# Fitting a minibinder to a Mucorales NodB homology domain-containing protein

How can one small protein complement both oily side chains and groups that need hydrogen bonds or opposite charges? This site on a NodB homology domain-containing protein from Mucorales poses that problem for a 64-residue minibinder. All structures and binding outcomes here are computed predictions, not measurements.

Target: MTVFTKLCLIATLALSLANAQQESSSSSASADAPAPSASASAAAPSGGGGFQFKETYPTDGSVPTPKPEWMELLKNANITDAPVQKSNGENGPQQSGNGDPFCDWTFTGCTREDDITACPTGQWGITYDDGPTEFSPPLYDFLQKSNQKATFFMIGGQVLKFPKYVERIHNEGHELAIHTWSHSYLTTLTTEQIVAELKYTELAIKEVTGVSPRFFRPPYGDIDDRVRGIAKALGFVPVIWNHDTDDWMIQESQGFNPQWIDGNATEWAKQNTTQGGISLEHDLYKQTVDAAIRILPTLQDAYKVTTVGACVGQPSYKEGNATSPAASGSSSGAVPSASGGSSSPSDGSQAGEEGAAAVHMAGTTAIVTAMAFGALYLIA

Starting binder: MDFEKYIDKLVPSELAKFMFKLAKSKIGDDLDKDEFYEAMGENSDDKEELKEVFRELYEIYEGQ

Structure prediction before any mutation:
Amino acid sequence: MTVFTKLCLIATLALSLANAQQESSSSSASADAPAPSASASAAAPSGGGGFQFKETYPTDGSVPTPKPEWMELLKNANITDAPVQKSNGENGPQQSGNGDPFCDWTFTGCTREDDITACPTGQWGITYDDGPTEFSPPLYDFLQKSNQKATFFMIGGQVLKFPKYVERIHNEGHELAIHTWSHSYLTTLTTEQIVAELKYTELAIKEVTGVSPRFFRPPYGDIDDRVRGIAKALGFVPVIWNHDTDDWMIQESQGFNPQWIDGNATEWAKQNTTQGGISLEHDLYKQTVDAAIRILPTLQDAYKVTTVGACVGQPSYKEGNATSPAASGSSSGAVPSASGGSSSPSDGSQAGEEGAAAVHMAGTTAIVTAMAFGALYLIA
Amino acid sequence: MDFEKYIDKLVPSELAKFMFKLAKSKIGDDLDKDEFYEAMGENSDDKEELKEVFRELYEIYEGQ
Repeated sequence: MTVFTKLCLIATLALSLANAQQESSSSSASADAPAPSASASAAAPSGGGGFQFKETYPTDGSVPTPKPEWMELLKNANITDAPVQKSNGENGPQQSGNGDPFCDWTFTGCTREDDITACPTGQWGITYDDGPTEFSPPLYDFLQKSNQKATFFMIGGQVLKFPKYVERIHNEGHELAIHTWSHSYLTTLTTEQIVAELKYTELAIKEVTGVSPRFFRPPYGDIDDRVRGIAKALGFVPVIWNHDTDDWMIQESQGFNPQWIDGNATEWAKQNTTQGGISLEHDLYKQTVDAAIRILPTLQDAYKVTTVGACVGQPSYKEGNATSPAASGSSSGAVPSASGGSSSPSDGSQAGEEGAAAVHMAGTTAIVTAMAFGALYLIA
Repeated sequence: MDFEKYIDKLVPSELAKFMFKLAKSKIGDDLDKDEFYEAMGENSDDKEELKEVFRELYEIYEGQ
């Protein structure tokens, strides 16, 4: 970097500041990358793998409505009555009112005990959102070559479009997880729509692989206590992150420096004795896959890199190690069972304790987002 | 929060995004995001270079 280039940047910004006196600060504090619209069709790609779906699925990218039997799963659930947030389109929910009575991660970074946000100190949950895509196979090849397992948070429409890739990542021992059907902000959806977003994606994954994922990541991280309650009643566990790579910005902002992604990993690697991580990455574009491949060795050198389920000690699937329904139903230790006949995966307590050691690092990402939002608001 | 302690905690992408938000709040919709990040990327590849640019921008803002 040259002194001339730095001076030009400073002069350009200072001149723009003097001429354009604007106070425009209408930001959601969402830390997640905007996903491109899911483009999976209802029909499986005919030449793409020989797999044929037998179920009928919603239109790609649309917010679905649930099968009636799925709503029965909620009938005895205690779901917090948080309002459906007003949508601001792709900018997400509009903040309304004061405080955070419903623990809304989008506005405050608030989490609940069952939310997975980090791995224990010295461990790293390597995760990829929005796939499978046409860009995913080089990542799969690299993971296989390095004998590395990862967690994939998949969009339902992408499962329909690339069932052979879903089958591949399952057969290669990766953790399959849910990233909803339409990639919408969940707090802006009705309860019925949230059920459909999760259950149709689960159904698509199960049809391809025979397993039903327990983990989901809310698009944009957008979750409140109503969404948590619905997800819990359906047997799902929310997974956030404590370290955002910002890899999606490579594609969205043409001038975004890809070396900043490498620098992020370098800084996190220095903290391996004081934190554990869960990273947000995307197998969405060629450049994000290239960045994922570049930074993985840096993380592997510093941390024990695993799937989310492995680092938090929780099963990946409802069928996963659940070939022991006797352990859940015939224990002589008679756990006071979940009310309403729900047998929710309540064993997150071990993961919660290990995650507690990493809570300080998860708060770092939320603090940065909140301070950036607050600073712009105060300045404006 | 102490400005120097705050920016010392940020990773490169976080610092770049914070700088853009700060510049946008002052310049408004006339600030081109792609031009901003291109200028930032040409000035800095690593965290220390990016922090130096941020300090200079913040001083200009504070001096207004």

Each design changes residues in the baseline, meaning the best binder so far.

## Polar and nonpolar contacts along the helices

With Ser25→Trp and Asp45→Ser, would you expect a stronger or weaker binder? Ser25 grazes target Gln22 and Glu23, while loop residue Asp45 hydrogen-bonds to target Asn257.

Prediction: Neither; binding is comparable, and the baseline stays. The binder shifts, with Trp25 against target Ile379, and both Ser45 and binder Ser44 lack hydrogen bonds to Asn257. New packing may offset those losses.

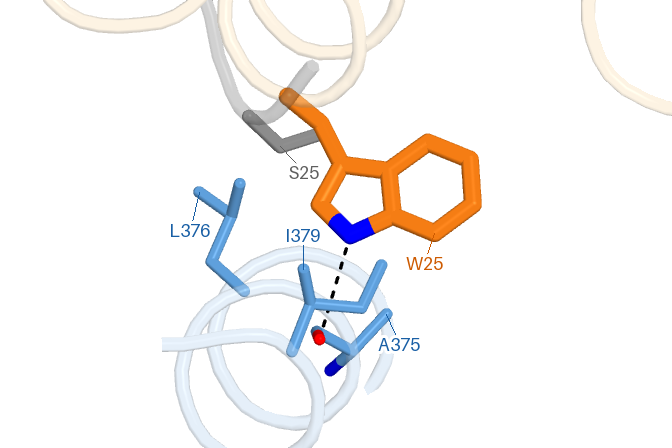
Ser25→Trp near target Ala375, Leu376 and Ile379, with the old binder overlaid on the new pose (old side chain gray, new orange, target blue). The close-ups each come from a single predicted structure, whose polar contacts are dashed; the text goes by what most predictions agree on, which may be fewer bonds.

Do Lys26→Gln and Lys47→Asn leave predicted affinity intact? Lys26 rests on target Leu17, and Lys47 forms a salt bridge with target Glu267.

Prediction: No, affinity drops. Gln26 finds no lasting partner, and Asn47 hydrogen-bonds to Glu267. Losing the packing and the charge pair may outweigh contacts gained elsewhere as the binder moves.

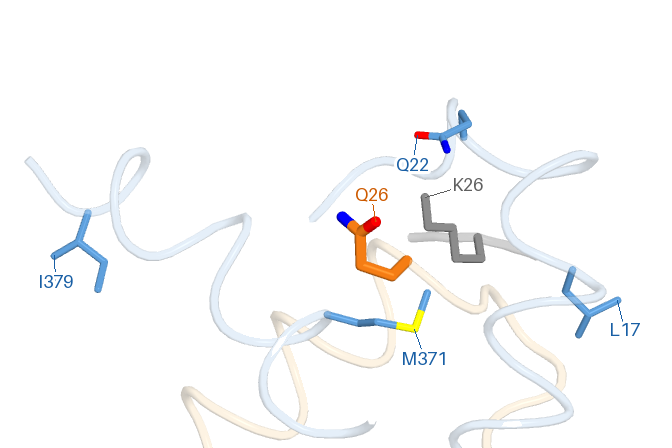
Lys26→Gln with target Leu17, Gln22, Met371 and Ile379.

Can you make Ile27→Asn without worrying about binding? Ile27, in helix 2, lies against target Leu13 and Ser16.

Prediction: No, binding likely drops sharply. No reliable bound arrangement emerges. A polar amide is probably a poor partner for the target's oily leucine.

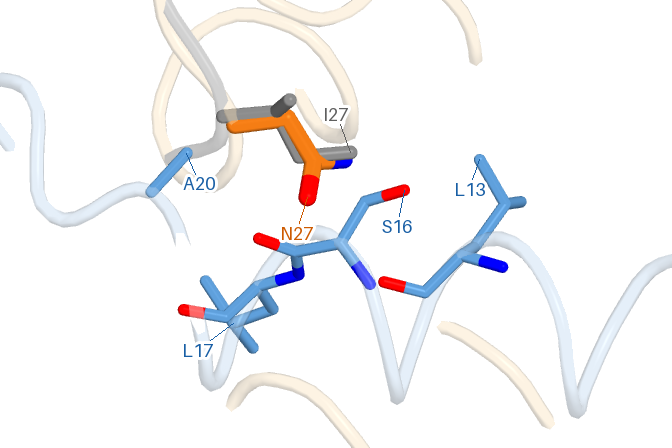
Ile27→Asn overlaid on the earlier pose, with target Leu13, Ser16, Leu17 and Ala20.

True or false: Ala16→Val with Phe36→Glu changes binding very little? Ala16, in helix 2, touches target Trp260, and Phe36, in helix 3, touches target Leu13.

Prediction: False; binding deteriorates greatly, and the binder's placement is uncertain. Valine may crowd the tryptophan, or glutamate may put a charge in nonpolar surroundings.

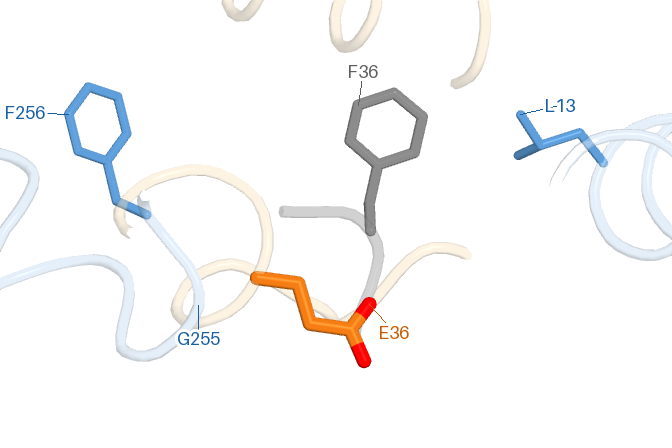
Phe36→Glu overlaid on the earlier pose, with target Leu13, Gly255 and Phe256.

Would Asp34→Glu make a stronger or weaker binder? Asp34, in helix 3, meets target Ser253 and Gln254, hydrogen-bonding to the latter's backbone.

Prediction: Neither; binding is much as before, so Asp34 stays. Glutamate adds hydrogen bonds to target Ser253 and the Gly255 backbone. The cost of ordering a longer side chain may cancel their benefit.

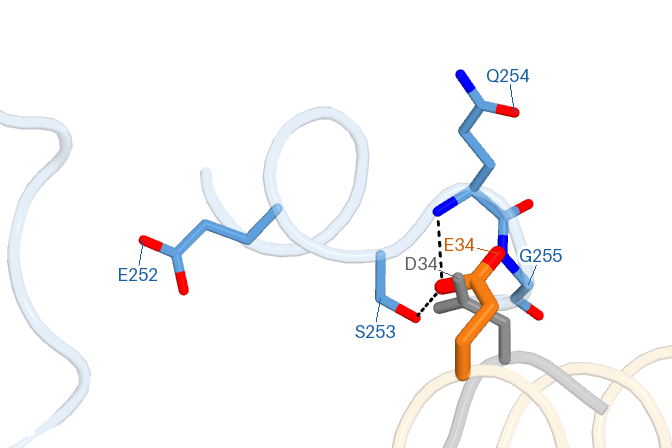
Asp34→Glu with target Glu252, Ser253, Gln254 and Gly255.

Does predicted affinity hold with Glu56→Asn and Ile60→Lys? In helix 4, Glu56 leans on target Ile10, and Ile60 on target Ala14.

Prediction: No, it falls steeply, leaving no dependable model of the complex. Shorter asparagine and charged lysine may cover this nonpolar patch poorly, though their effects cannot be separated.

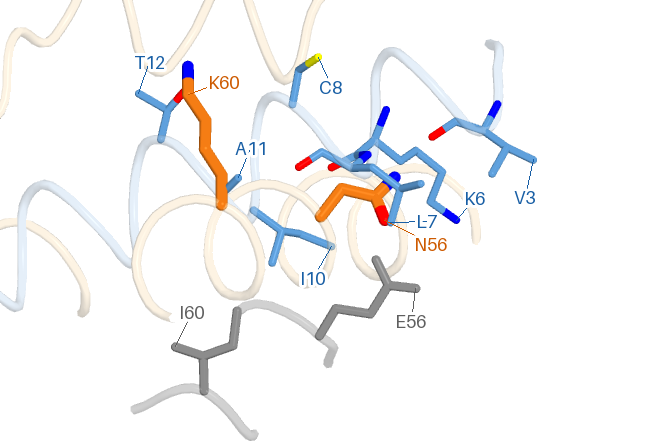
Glu56→Asn and Ile60→Lys overlaid on the earlier pose, with target residues including Lys6, Leu7 and Ile10.

## Around target Asp246, Asn264 and Leu13

Can you introduce Glu14→Val and Glu42→Ala without losing binding? Glu14, in helix 2, only brushes target Asp246, and Glu42, in helix 3, has no consistent target partner.

Prediction: No, binding likely becomes far weaker. The binder cannot be placed reliably, and the sparse original contacts do not explain why.

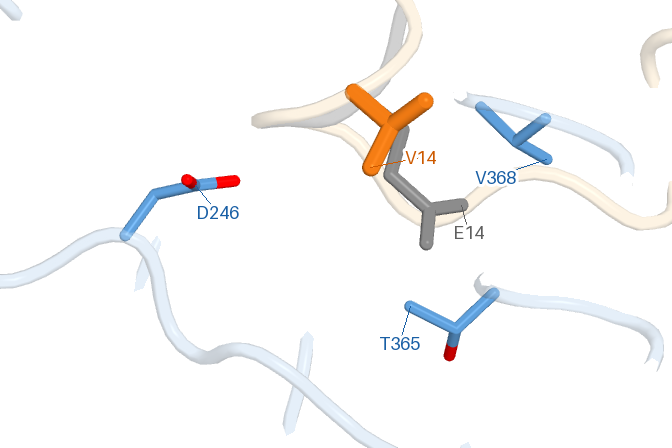
Glu14→Val overlaid on the earlier pose, with target Asp246, Thr365 and Val368.

True or false: Val11→Asn with Ser13→Arg makes little difference? Loop residue Val11 nestles against target Asn264, Glu267 and Trp268, while Ser13 hydrogen-bonds to target Asp246 and Asn264.

Prediction: False; binding deteriorates severely, with no trustworthy pose. Asparagine may spoil the nonpolar packing, and arginine may be too long for serine's place, despite the negative charge nearby.

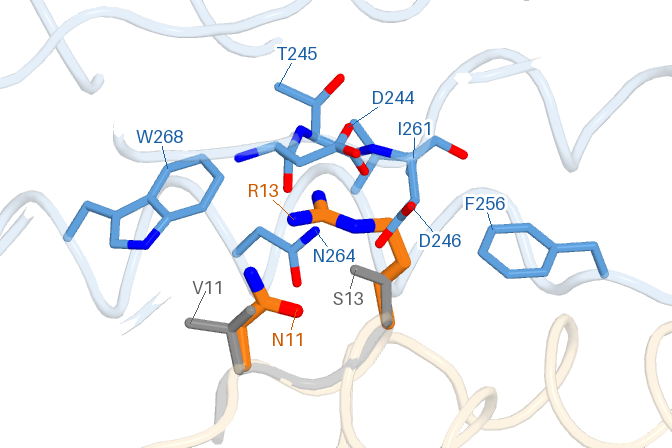
Val11→Asn and Ser13→Arg overlaid on the earlier pose, with target residues including Asp246, Asn264 and Trp268.

Would Phe36→Leu alone strengthen or weaken binding? The phenylalanine ring rests on target Leu13.

Prediction: It weakens binding greatly, and the new contacts are uncertain. Since both the leucine and glutamate designs fare poorly, the ring's size and shape may matter, either at the interface or within the binder's fold.

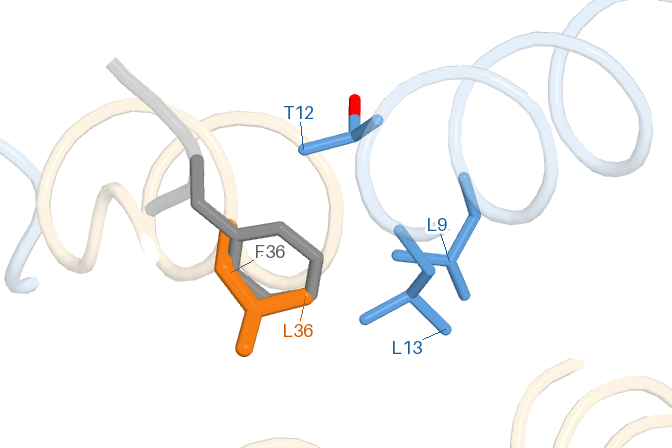
Phe36→Leu with target Leu9, Thr12 and Leu13.

Do Pro12→Ile and Glu14→Gln preserve predicted affinity? Pro12, at the start of helix 2, fits against target Trp260, Gly263 and Asn264, while Glu14 skims target Asp246.

Prediction: No, affinity drops heavily, and no convincing complex forms. Proline's rigid ring may set the local fit. However, both designs that replace Glu14 suffer, so its loss could also contribute.

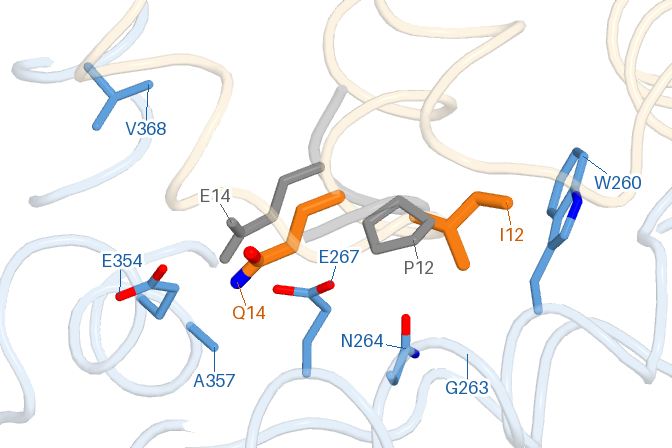
Pro12→Ile and Glu14→Gln with target residues including Trp260, Gly263 and Asn264.

## Around target Trp260, and the binder's supporting helices

Can you make Met40→Leu and Asn43→Gln without sacrificing binding? In helix 3, Met40 touches target Leu9 and Trp260, and Asn43 touches target Met1, Thr5 and Leu9.

Prediction: Yes, binding should improve greatly, and this design becomes the baseline. In the shifted pose, Leu40 keeps only Trp260, and Gln43 has no persistent partner. Less flexible leucine may sit better on the ring, but the contacts do not clearly explain the gain, and neither change can take sole credit.

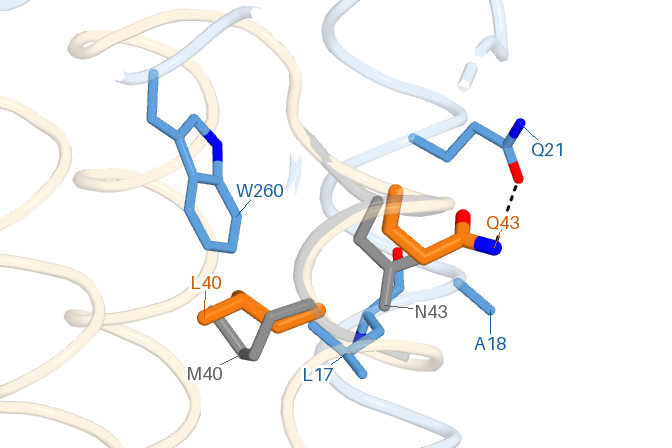
Met40→Leu and Asn43→Gln, with the old binder overlaid on the new pose, near target Leu17, Ala18, Gln21 and Trp260.

True or false: Phe3→Ile hardly alters binding relative to this baseline? Phe3, in helix 1, makes no sustained contact with the target.

Prediction: False; binding becomes much worse. Ile3 also lacks a target partner, but the binder moves, and its Asp45 loses contact with target Gln259. The effect may be indirect, through the binder's fold.

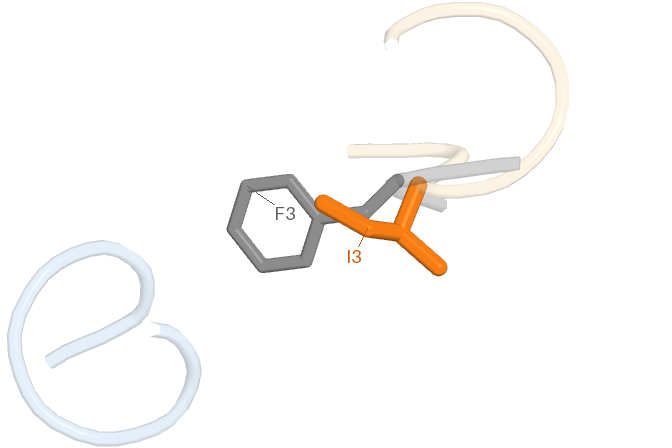
Phe3→Ile, with the old binder overlaid on the new pose and no target residue close enough to draw.

Would you expect Gly41→Ser to give a stronger or weaker binder? Gly41, in helix 3, hydrogen-bonds through its backbone to target Asn257.

Prediction: Stronger, and the change is kept. The pose adjusts, with Ser41 hydrogen-bonding to Asn257 and packing against both it and target Trp260. A small polar side chain probably fills space that glycine leaves empty.

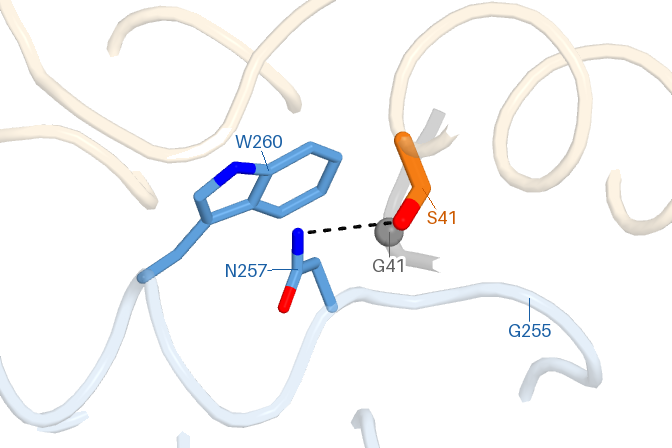
Gly41→Ser with target Gly255, Asn257 and Trp260.

## The whole interface

The best design carries Met40→Leu, Asn43→Gln and Gly41→Ser, and is predicted to bind far better than the start. In its confidently modelled interface, binder Gln43 now touches target Met1, Lys6 and Leu9.

Final binder: MDFEKYIDKLVPSELAKFMFKLAKSKIGDDLDKDEFYEALSEQSDDKEELKEVFRELYEIYEGQ

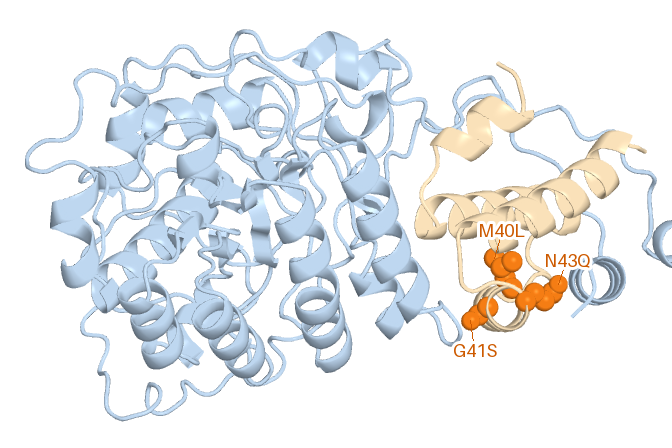
The final complex, with the target pale blue, the binder pale orange and side chains that differ from the start as orange spheres.

The predictions favor surrounding target Trp260 with compact or hydrophobic binder residues (Pro12, Ala16, Tyr37, Leu40 and Leu50), plus a small hydrogen-bonding side chain at 41. They also favor retaining the binder's nonpolar Val11 and Ile27, its small polar Ser13, and its lysines at 17 and 47, opposite target Asp246 and Glu267. Either acidic residue serves at binder position 34. Several of these preferences rest only on contacts or paired changes.

For predicted binding, avoid making the binder's nonpolar contacts polar or trading its rings at 3 and 36 for smaller side chains. Treat Glu14 cautiously too, since a binder residue with little target contact is not necessarily free to change.